# Tuning a helical minibinder against thymidylate kinase

A leucine on a helix of bacterial thymidylate kinase lay where both helices of a 67-residue minibinder met the enzyme. From there, the site ran across a largely nonpolar helical surface to an acidic loop. Every structure and outcome described here came from computation, with nothing measured at the bench.

Target sequence: MGFFITFEGIEGCGKSTQLELLKAHLEKKGRAVFSVREPGGTLLGERVRSVLLNGTEEGIDPWAELFLYEACRAQLVAKVIRPALAQGKVVLCDRFFDSTLAYQGFGRGLDVEKIEGLNALATGGLVPDLTFLVDCAEEVGLKRAWARINASMGAREDRFEKEELAFHRRVRDGFLEIARAAPRVKVVDGSREISTVHGEIRDIIEGVAGL

Starting binder: DKEKRKEIREVLEEVLEVLEERYEEFVEEKKKSGDDDSDKKLKKIEEYFGIALARLQALLKRFEKNQ

In silico complex, binder last:
């Protein structure tokens, strides 16, 4: 049987960087490793990702948006993740159903119990063996994310920044609530040096899974 | 604009197909388990799925009508 690991966190806290470092580390140790992201990882998932990121001029109802994520998840689990796990691979997934709970639930205010039910439907009960929440203060994460945007787009509005900060605070608090309730979720401080965070992740992986 | 709307419509249609297939598989999986707790969970998920389907179908209609 394989091992299923997910990476979670708000933008700007280093989630993807840590995933890539762990992947390289495990591959160097001779493990078969497969990495994917949500939304994405299948033909449908990449098309939905494009719709969510680029084609939202009319706006999308929050419940419709939720189900776009759930359809991507169902496809990814059935066509990609479960087969890889059955082959004994370590699967690293950049965002999974905890993101939906944090963003659509805690962030947008959709019913958490309904999201949990739909996650169970989409995944057929598949749960990550281990989840790394790469956490940092929303102010730090948004500054890193907006530095990239501002370099390409210019000035930003203070009112928009405050609303975005408040949303991401709710999302971060949501992730931390999920972590408190689920032992599989390990919180690491994403504001620290990249190599320090990677070392903590390696230690946790070795201690939990012997990887 | 028209090509972008067509692409979105096609994605939504495929999403609906995937969710319907997954729902049918989920119902079959729960019937195989055969316990009473599965029946209660199935009814709740059936309700949530119905809401989802209606919301996605409404969204799809918006993209069918606008040219």
């Amino acid at each position: 049987m394989g091992f299923f690991i997910t990476f979670e966190g708000i933008e700007g806290c280093g989630k993807s960087t840590q995933l890539e470092l762990l992947k390289a580390h495990l591959e160097k140790k001779g493990r078969a490793v497969f990495s994917v992201r949500e939304p994405g990882g299948t033909l449908l998932g990449e098309r939905v990702r494009s719709v969510l990121l680029n084609g939202t001029e009319e706006g999308i109802d929050p419940w419709a948006e939720l189900f776009l994520y759930e359809a991507c998840r169902a496809q990814l689990v059935a066509k990609v993740i479960r087969p890889a796990l059955a082959q004994g691979k370590v699967v690293l997934c950049d965002r999974f159903f905890d993101s939906t709970l944090a963003y659509q639930g805690f962030g947008r205010g959709l019913d958490v119990e309904k999201i949990e039910g739909l996650n169970a439907l989409a995944t057929g009960g598949l749960v990550p063996d281990l989840t790394f929440l790469v956490d940092c203060a929303e102010e730090v994460g948004l500054k890193r994310a907006w530095a990239r945007i501002n370099a390409s787009m210019g000035a930003r509005e203070d009112r928009f920044e405050k609303e975005e900060l408040a949303f991401h605070r709710r999302v971060r608090d949501g992730f931390l609530e999920i972590a408190r309730a689920a032992p599989r979720v390990k919180v690491v401080d994403g504001s620290r040096e990249i190599s320090t965070v990677h070392g903590e992740i390696r230690d946790i992986i070795e201690g939990v899974a012997g990887l | 604009d028209k090509e972008k709307r067509k692409e979105i419509r096609e994605v939504l249609e495929e999403v609906l197909e995937v969710l319907e297939e997954r729902y049918e598989e989920f119902v079959e999986e729960k019937k195989k388990s055969g316990d009473d707790d599965s029946d209660k969970k199935l009814k709740k998920i059936e309700e949530y799925f119905g809401i989802a389907l209606a919301r996605l179908q409404a969204l799809l209609k918006r993209f069918e009508k606008n040219q």

That leucine was the target's L121. The binder's first helix lay along target L44, R47 and V51, while its second crossed W63, F67 and L118. Each mutant was made from the best design so far, called the parent, and compared with it. All mutations were in the binder.

## 1. F63->Y

F63->Y was predicted to be neutral. Near the end of the second helix, the phenylalanine had only grazed target E58, whereas the tyrosine rested against target T56. A hydroxyl is a reasonable fit for this polar loop, but the new contact brought no clear gain, and the parent stayed.

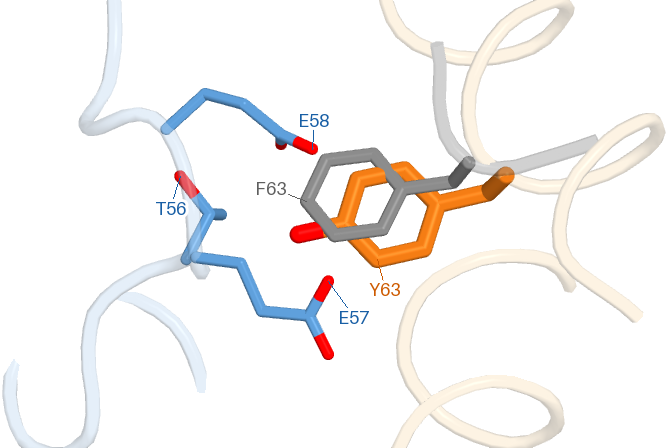
F63->Y beside target T56, E57 and E58, with the old side chain in gray, the new one in orange and target residues in blue. Only one of the repeated predictions is pictured each time, with dashes for its possible hydrogen bonds; the text goes by what most predictions agree on, which may be fewer bonds.

## 2. V15->L and Y48->D

With V15->L and Y48->D together, the modelled interface deteriorated sharply. In the parent, V15 on the first helix touched target L44, L68 and A71, and Y48 on the second lay against target K114 and L118. The mutant could not be placed reliably, so its contacts were unknown. Leucine may have crowded its spot, or aspartate may have been a poor substitute for a ring. The pair was dropped without separating the two effects.

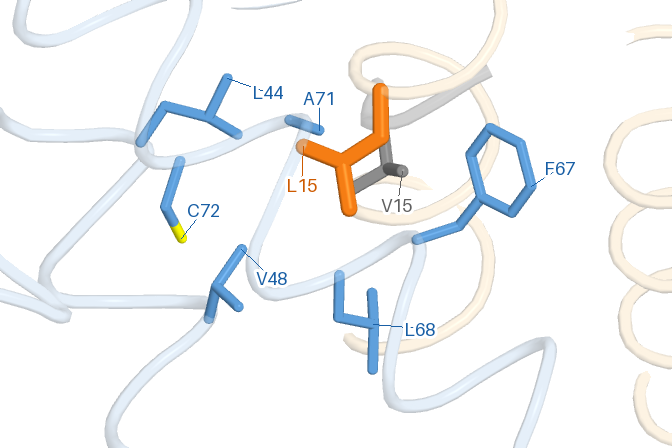
V15->L among target L44, V48, F67, L68, A71 and C72.

## 3. R5->L

The R5->L mutant ranked worse and was discarded. At the start of the first helix, arginine had formed a salt bridge with target E58, while leucine found no lasting contact. A short, uncharged side chain probably had little to offer the acidic loop.

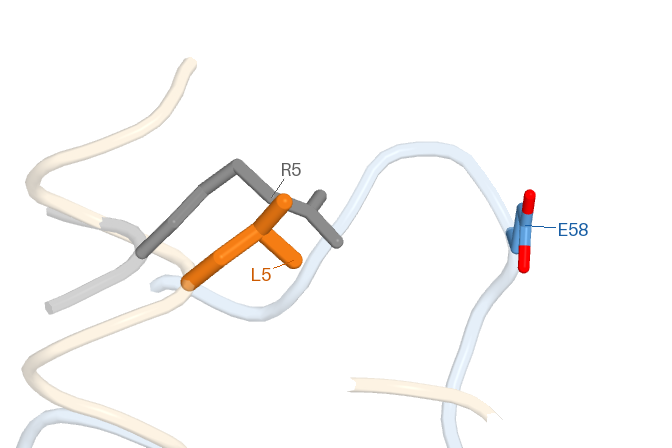
R5->L near target E58.

## 4. F49->K

F49->K was predicted to destabilize the complex. This second-helix phenylalanine had only brushed target L118 and L121, but lysine made no consistent contact at all, and binder I45 lost touch with target G117. The ring may have supported the surrounding nonpolar packing in a way that a flexible, charged chain could not. F49 was retained.

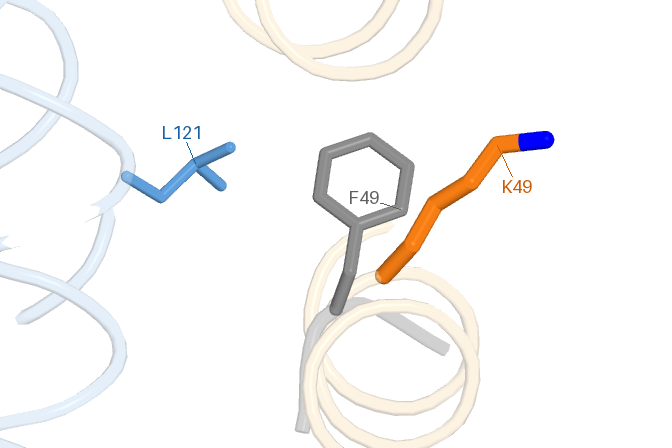
F49->K near target L121.

## 5. E7->F

E7->F left the ranking essentially unchanged. The first-helix glutamate had been in only faint contact with target R47, and the ring spread over target R47, S50 and V51. Elsewhere, binder L59 gained contact with target A64, but binder R62 lost its salt bridge to target E58. The gains and the loss may have cancelled, and the mutation was not kept.

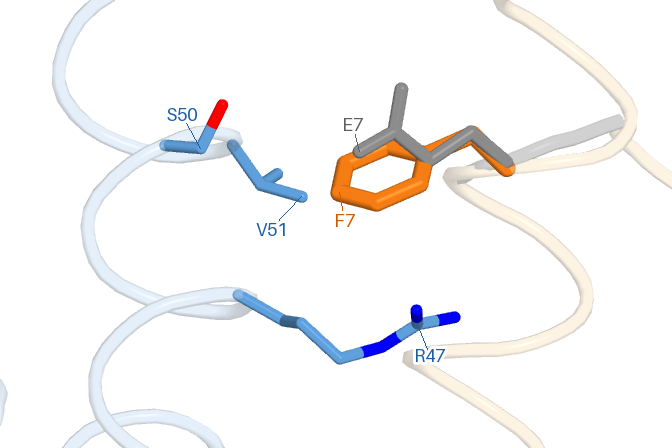
E7->F alongside target R47, S50 and V51.

## 6. V15->S

The modelled interface improved with V15->S. Valine had sat against target L44, L68 and A71, whereas serine only skimmed those residues, along with V48 and F67. Nearby, binder L12 came into contact with target L68.

Putting a polar residue on a nonpolar patch is usually costly, and the contacts did not fully explain this result. One possibility is that the smaller side chain let the helix settle differently against the target. This mutant became the parent.

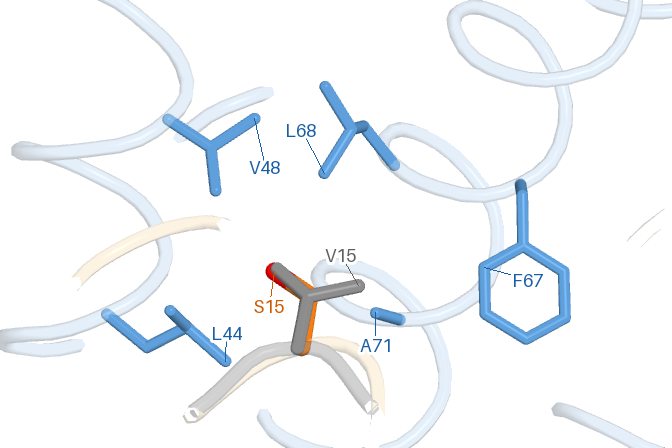
V15->S facing target L44, V48, F67, L68 and A71.

## 7. L19->M and F63->Y

Combining L19->M with F63->Y was predicted to stabilize the complex substantially. On the first helix, methionine kept leucine's contacts with target F67, E70 and A71 and also reached L121, as a longer, unbranched side chain can. The tyrosine again met target T56. In addition, binder Y48 gained a hydrogen bond to target E113 and packing against L118, and binder R55 settled against target D61.

F63->Y alone had been neutral, which hinted at a role for the methionine. However, that test used an earlier parent, and L19->M was never tried alone, so the gain belonged to the pair. Both were carried forward in the new parent.

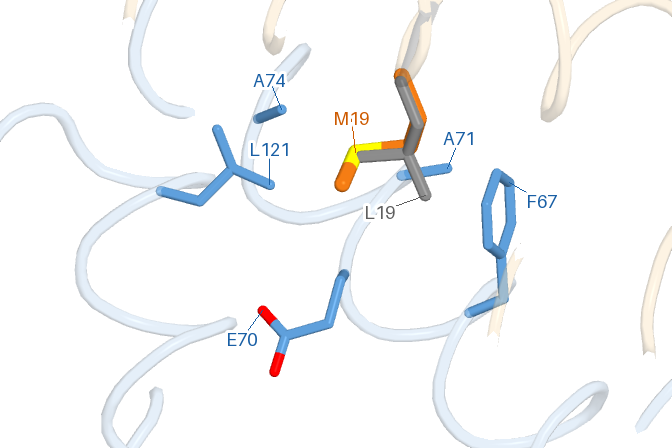
L19->M with target F67, E70, A71, A74 and L121.

## 8. I8->V and F49->Y

The mutant carrying I8->V and F49->Y ranked about level with the parent. On the first helix, valine touched target V51 just as isoleucine had. F49 by now lay against target F67 and L121, and tyrosine did the same. Both conservative swaps preserved the existing contacts, and neither was adopted.

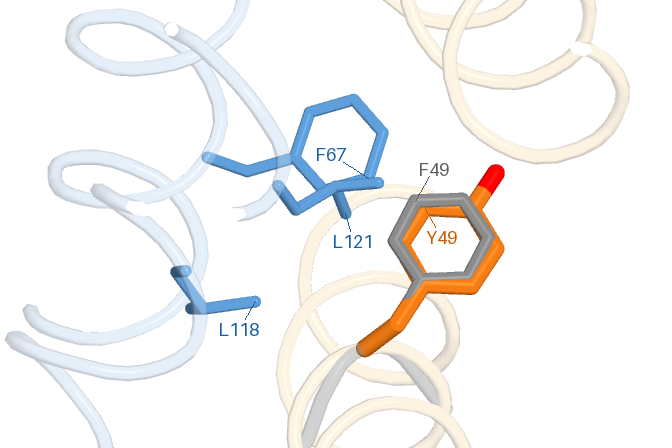
F49->Y next to target F67, L118 and L121.

## 9. F49->Y

On its own, F49->Y was also predicted to be neutral. Either ring contacted target F67 and L121, and the hydroxyl found no target partner. Set beside the earlier lysine, this suggested that the position suited an aromatic ring, with or without a polar tip. It also implied that I8->V had made little difference. The parent remained in place.

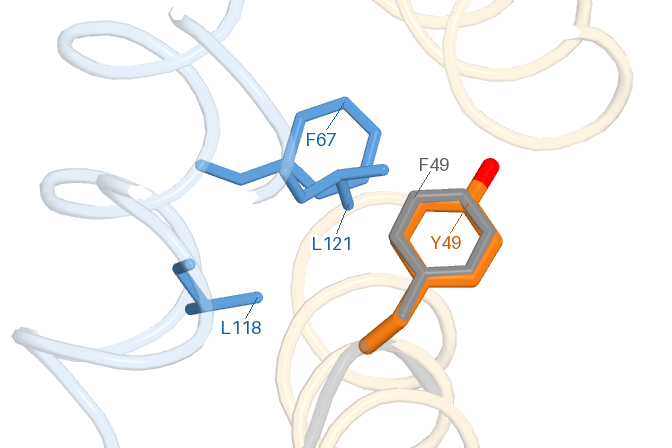
F49->Y against target F67, L118 and L121.

## 10. Y48->F

Y48->F was predicted to be strongly deleterious. The tyrosine had hydrogen-bonded to target E113 while lying against E113, K114 and L118. Phenylalanine still touched E113 and K114, but lost the hydrogen bond and the L118 contact. Binder M19 also slipped off target L121, and binder R55 off target A64.

Because only a hydroxyl was removed, its bond to the glutamate probably helped hold the binder in position. Y48 stayed.

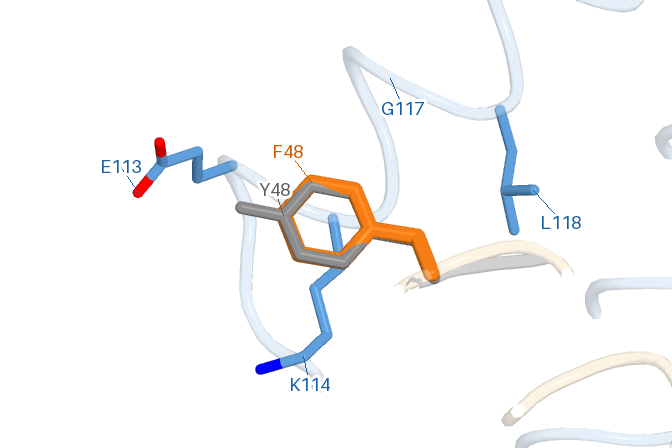
Y48->F beside target E113, K114, G117 and L118.

## 11. I8->E and L12->V

Together, I8->E and L12->V ranked below the parent. Both lay on the first helix. The glutamate kept isoleucine's contact with target V51 and reached T56 and E57, hydrogen-bonding to the E57 backbone but also bringing two negative charges close together. The shorter valine nearly lost leucine's contact with target L68.

Binder K4 gained a salt bridge to target E57 and a hydrogen bond to the G55 backbone, while binder Y63 left target T56. Charge repulsion, thinner packing or both could have outweighed the new bonds. The pair was rejected.

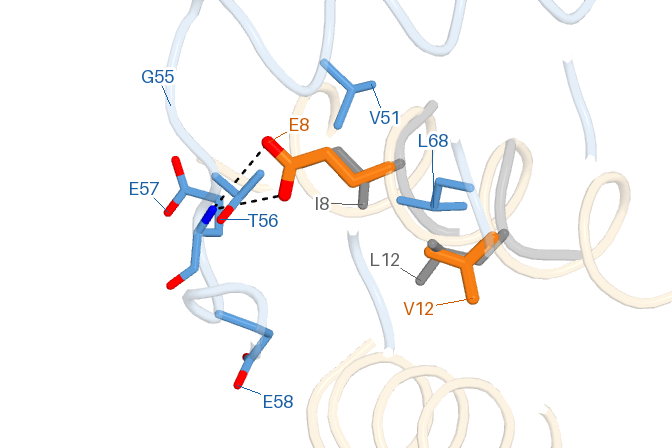
I8->E and L12->V near target V51, G55, T56, E57, E58 and L68.

## 12. F26->D

F26->D made the modelled interface much worse. At the far end of the first helix, aspartate still touched target L121, as phenylalanine had. However, binder M19 and Y23 both lost that leucine, and binder V18 lost target L44, although binder Y48 picked up target G117. Replacing a broad ring with a small charged group seemed to loosen the whole nonpolar cluster. The parent kept F26.

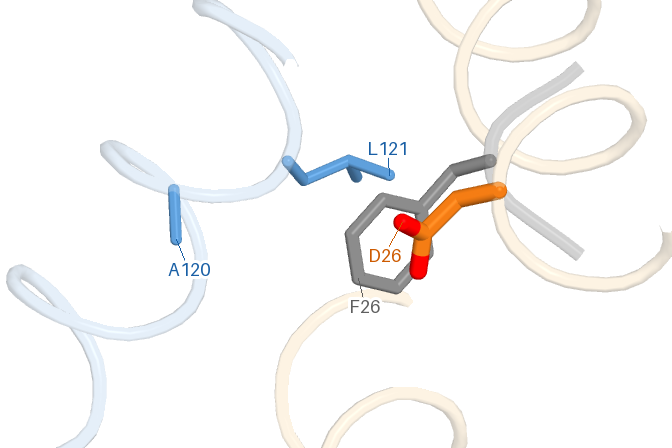
F26->D by target A120 and L121.

## 13. L56->I

L56->I was predicted to destabilize the complex and was set aside. From the second helix, both isomers contacted target A64, F67 and L68, so the local contacts offered no explanation. Farther away, binder M19 lost target L121. Isoleucine branches closer to the backbone, which may have nudged the helices out of their preferred fit.

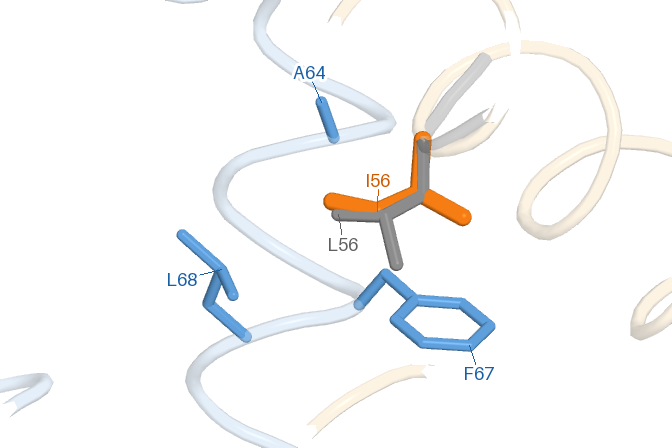
L56->I against target A64, F67 and L68.

## 14. L59->P

The ranking fell steeply with L59->P. Leucine had touched target I60 and A64, while proline touched D61 and A64. Along the same helix, binder Y48 traded target L118 for G117, binder I51 lost target W63, and binder R55 lost its packing on target D61. Proline cannot donate a backbone hydrogen bond and probably distorted the second helix, which would account for such scattered losses. It was not kept.

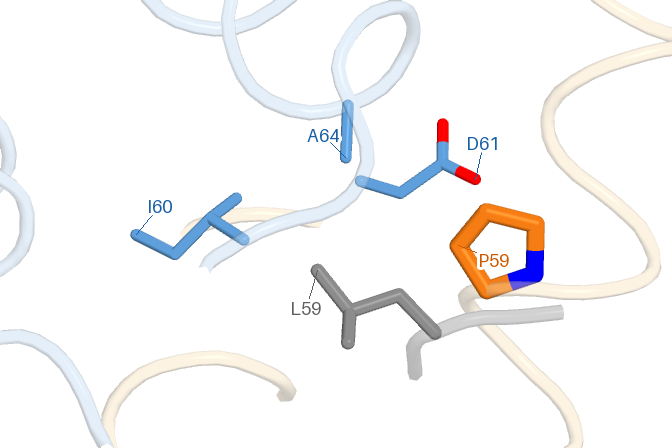
L59->P near target I60, D61 and A64.

## 15. L56->R

L56->R ranked far worse than the parent. Of leucine's target partners A64, F67 and L68, arginine kept only F67. Binder L59 also lost target I60, while binder Y48 gained target G117. This nonpolar patch offered nothing to balance a positive charge, which likely made arginine a poor occupant. L56 remained.

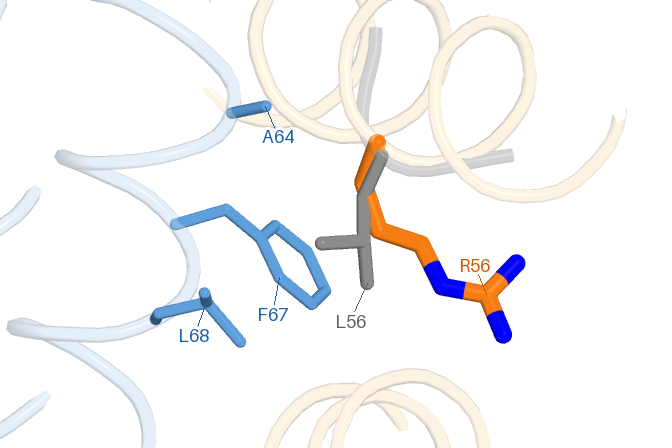
L56->R facing target A64, F67 and L68.

## 16. E7->Q and L56->M

The pairing of E7->Q and L56->M was predicted to be neutral. In this parent, E7 formed a salt bridge with target R47, which the uncharged glutamine reduced to a glancing contact. Methionine preserved leucine's contacts with target A64, F67 and L68, though binder L59 lost target I60. Both changes appeared tolerable, but opposing effects could not be excluded. The parent was unchanged.

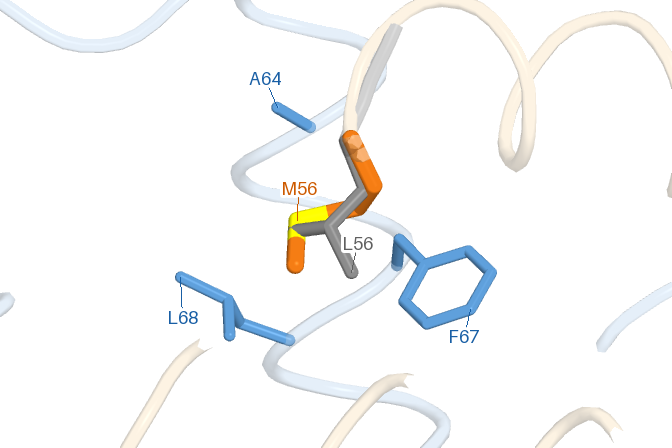
L56->M with target A64, F67 and L68.

## What this target wants

The best design was mutant 7, carrying V15->S, L19->M and F63->Y. It ranked far better than the starting binder, and its interface was predicted with confidence.

Final binder: DKEKRKEIREVLEESLEVMEERYEEFVEEKKKSGDDDSDKKLKKIEEYFGIALARLQALLKRYEKNQ

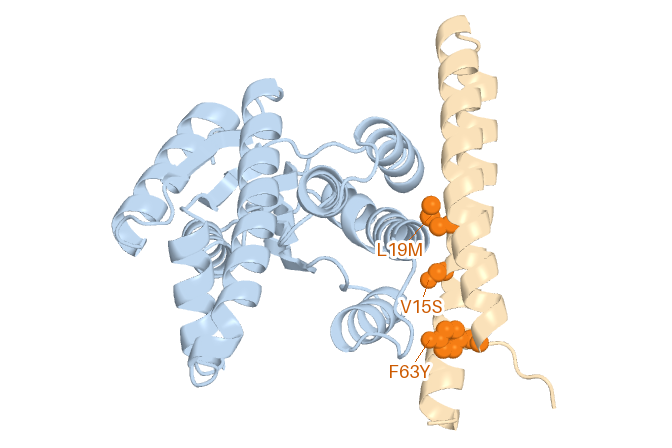
The final complex, with the target in pale blue, the binder in pale orange and the side chains that differ from the start as orange spheres.

The predictions favored a nonpolar cluster around target L121 and F67. Binder M19, Y23, F26 and I45 gathered on the leucine, with an aromatic ring at binder position 49 touching both. Binder position 48 called for tyrosine, whose hydroxyl could reach target E113. At binder position 56, leucine suited target A64, F67 and L68, and methionine appeared acceptable in a double mutant. Binder position 15 did better with a small serine than with valine.

Charged residues fitted at the edges, where binder E10 and E14 paired with target R47, and binder R5, R55 and R62 served the loop containing target E58 and D61. Binder position 7 was comparatively forgiving.

The models argued against charges at binder positions 26, 49 and 56, isoleucine at 56, proline at 59, and the loss of either R5 or the Y48 hydroxyl. Extra contacts alone did not guarantee a better rank, and the deleterious mutations often disturbed packing well beyond the residue that changed.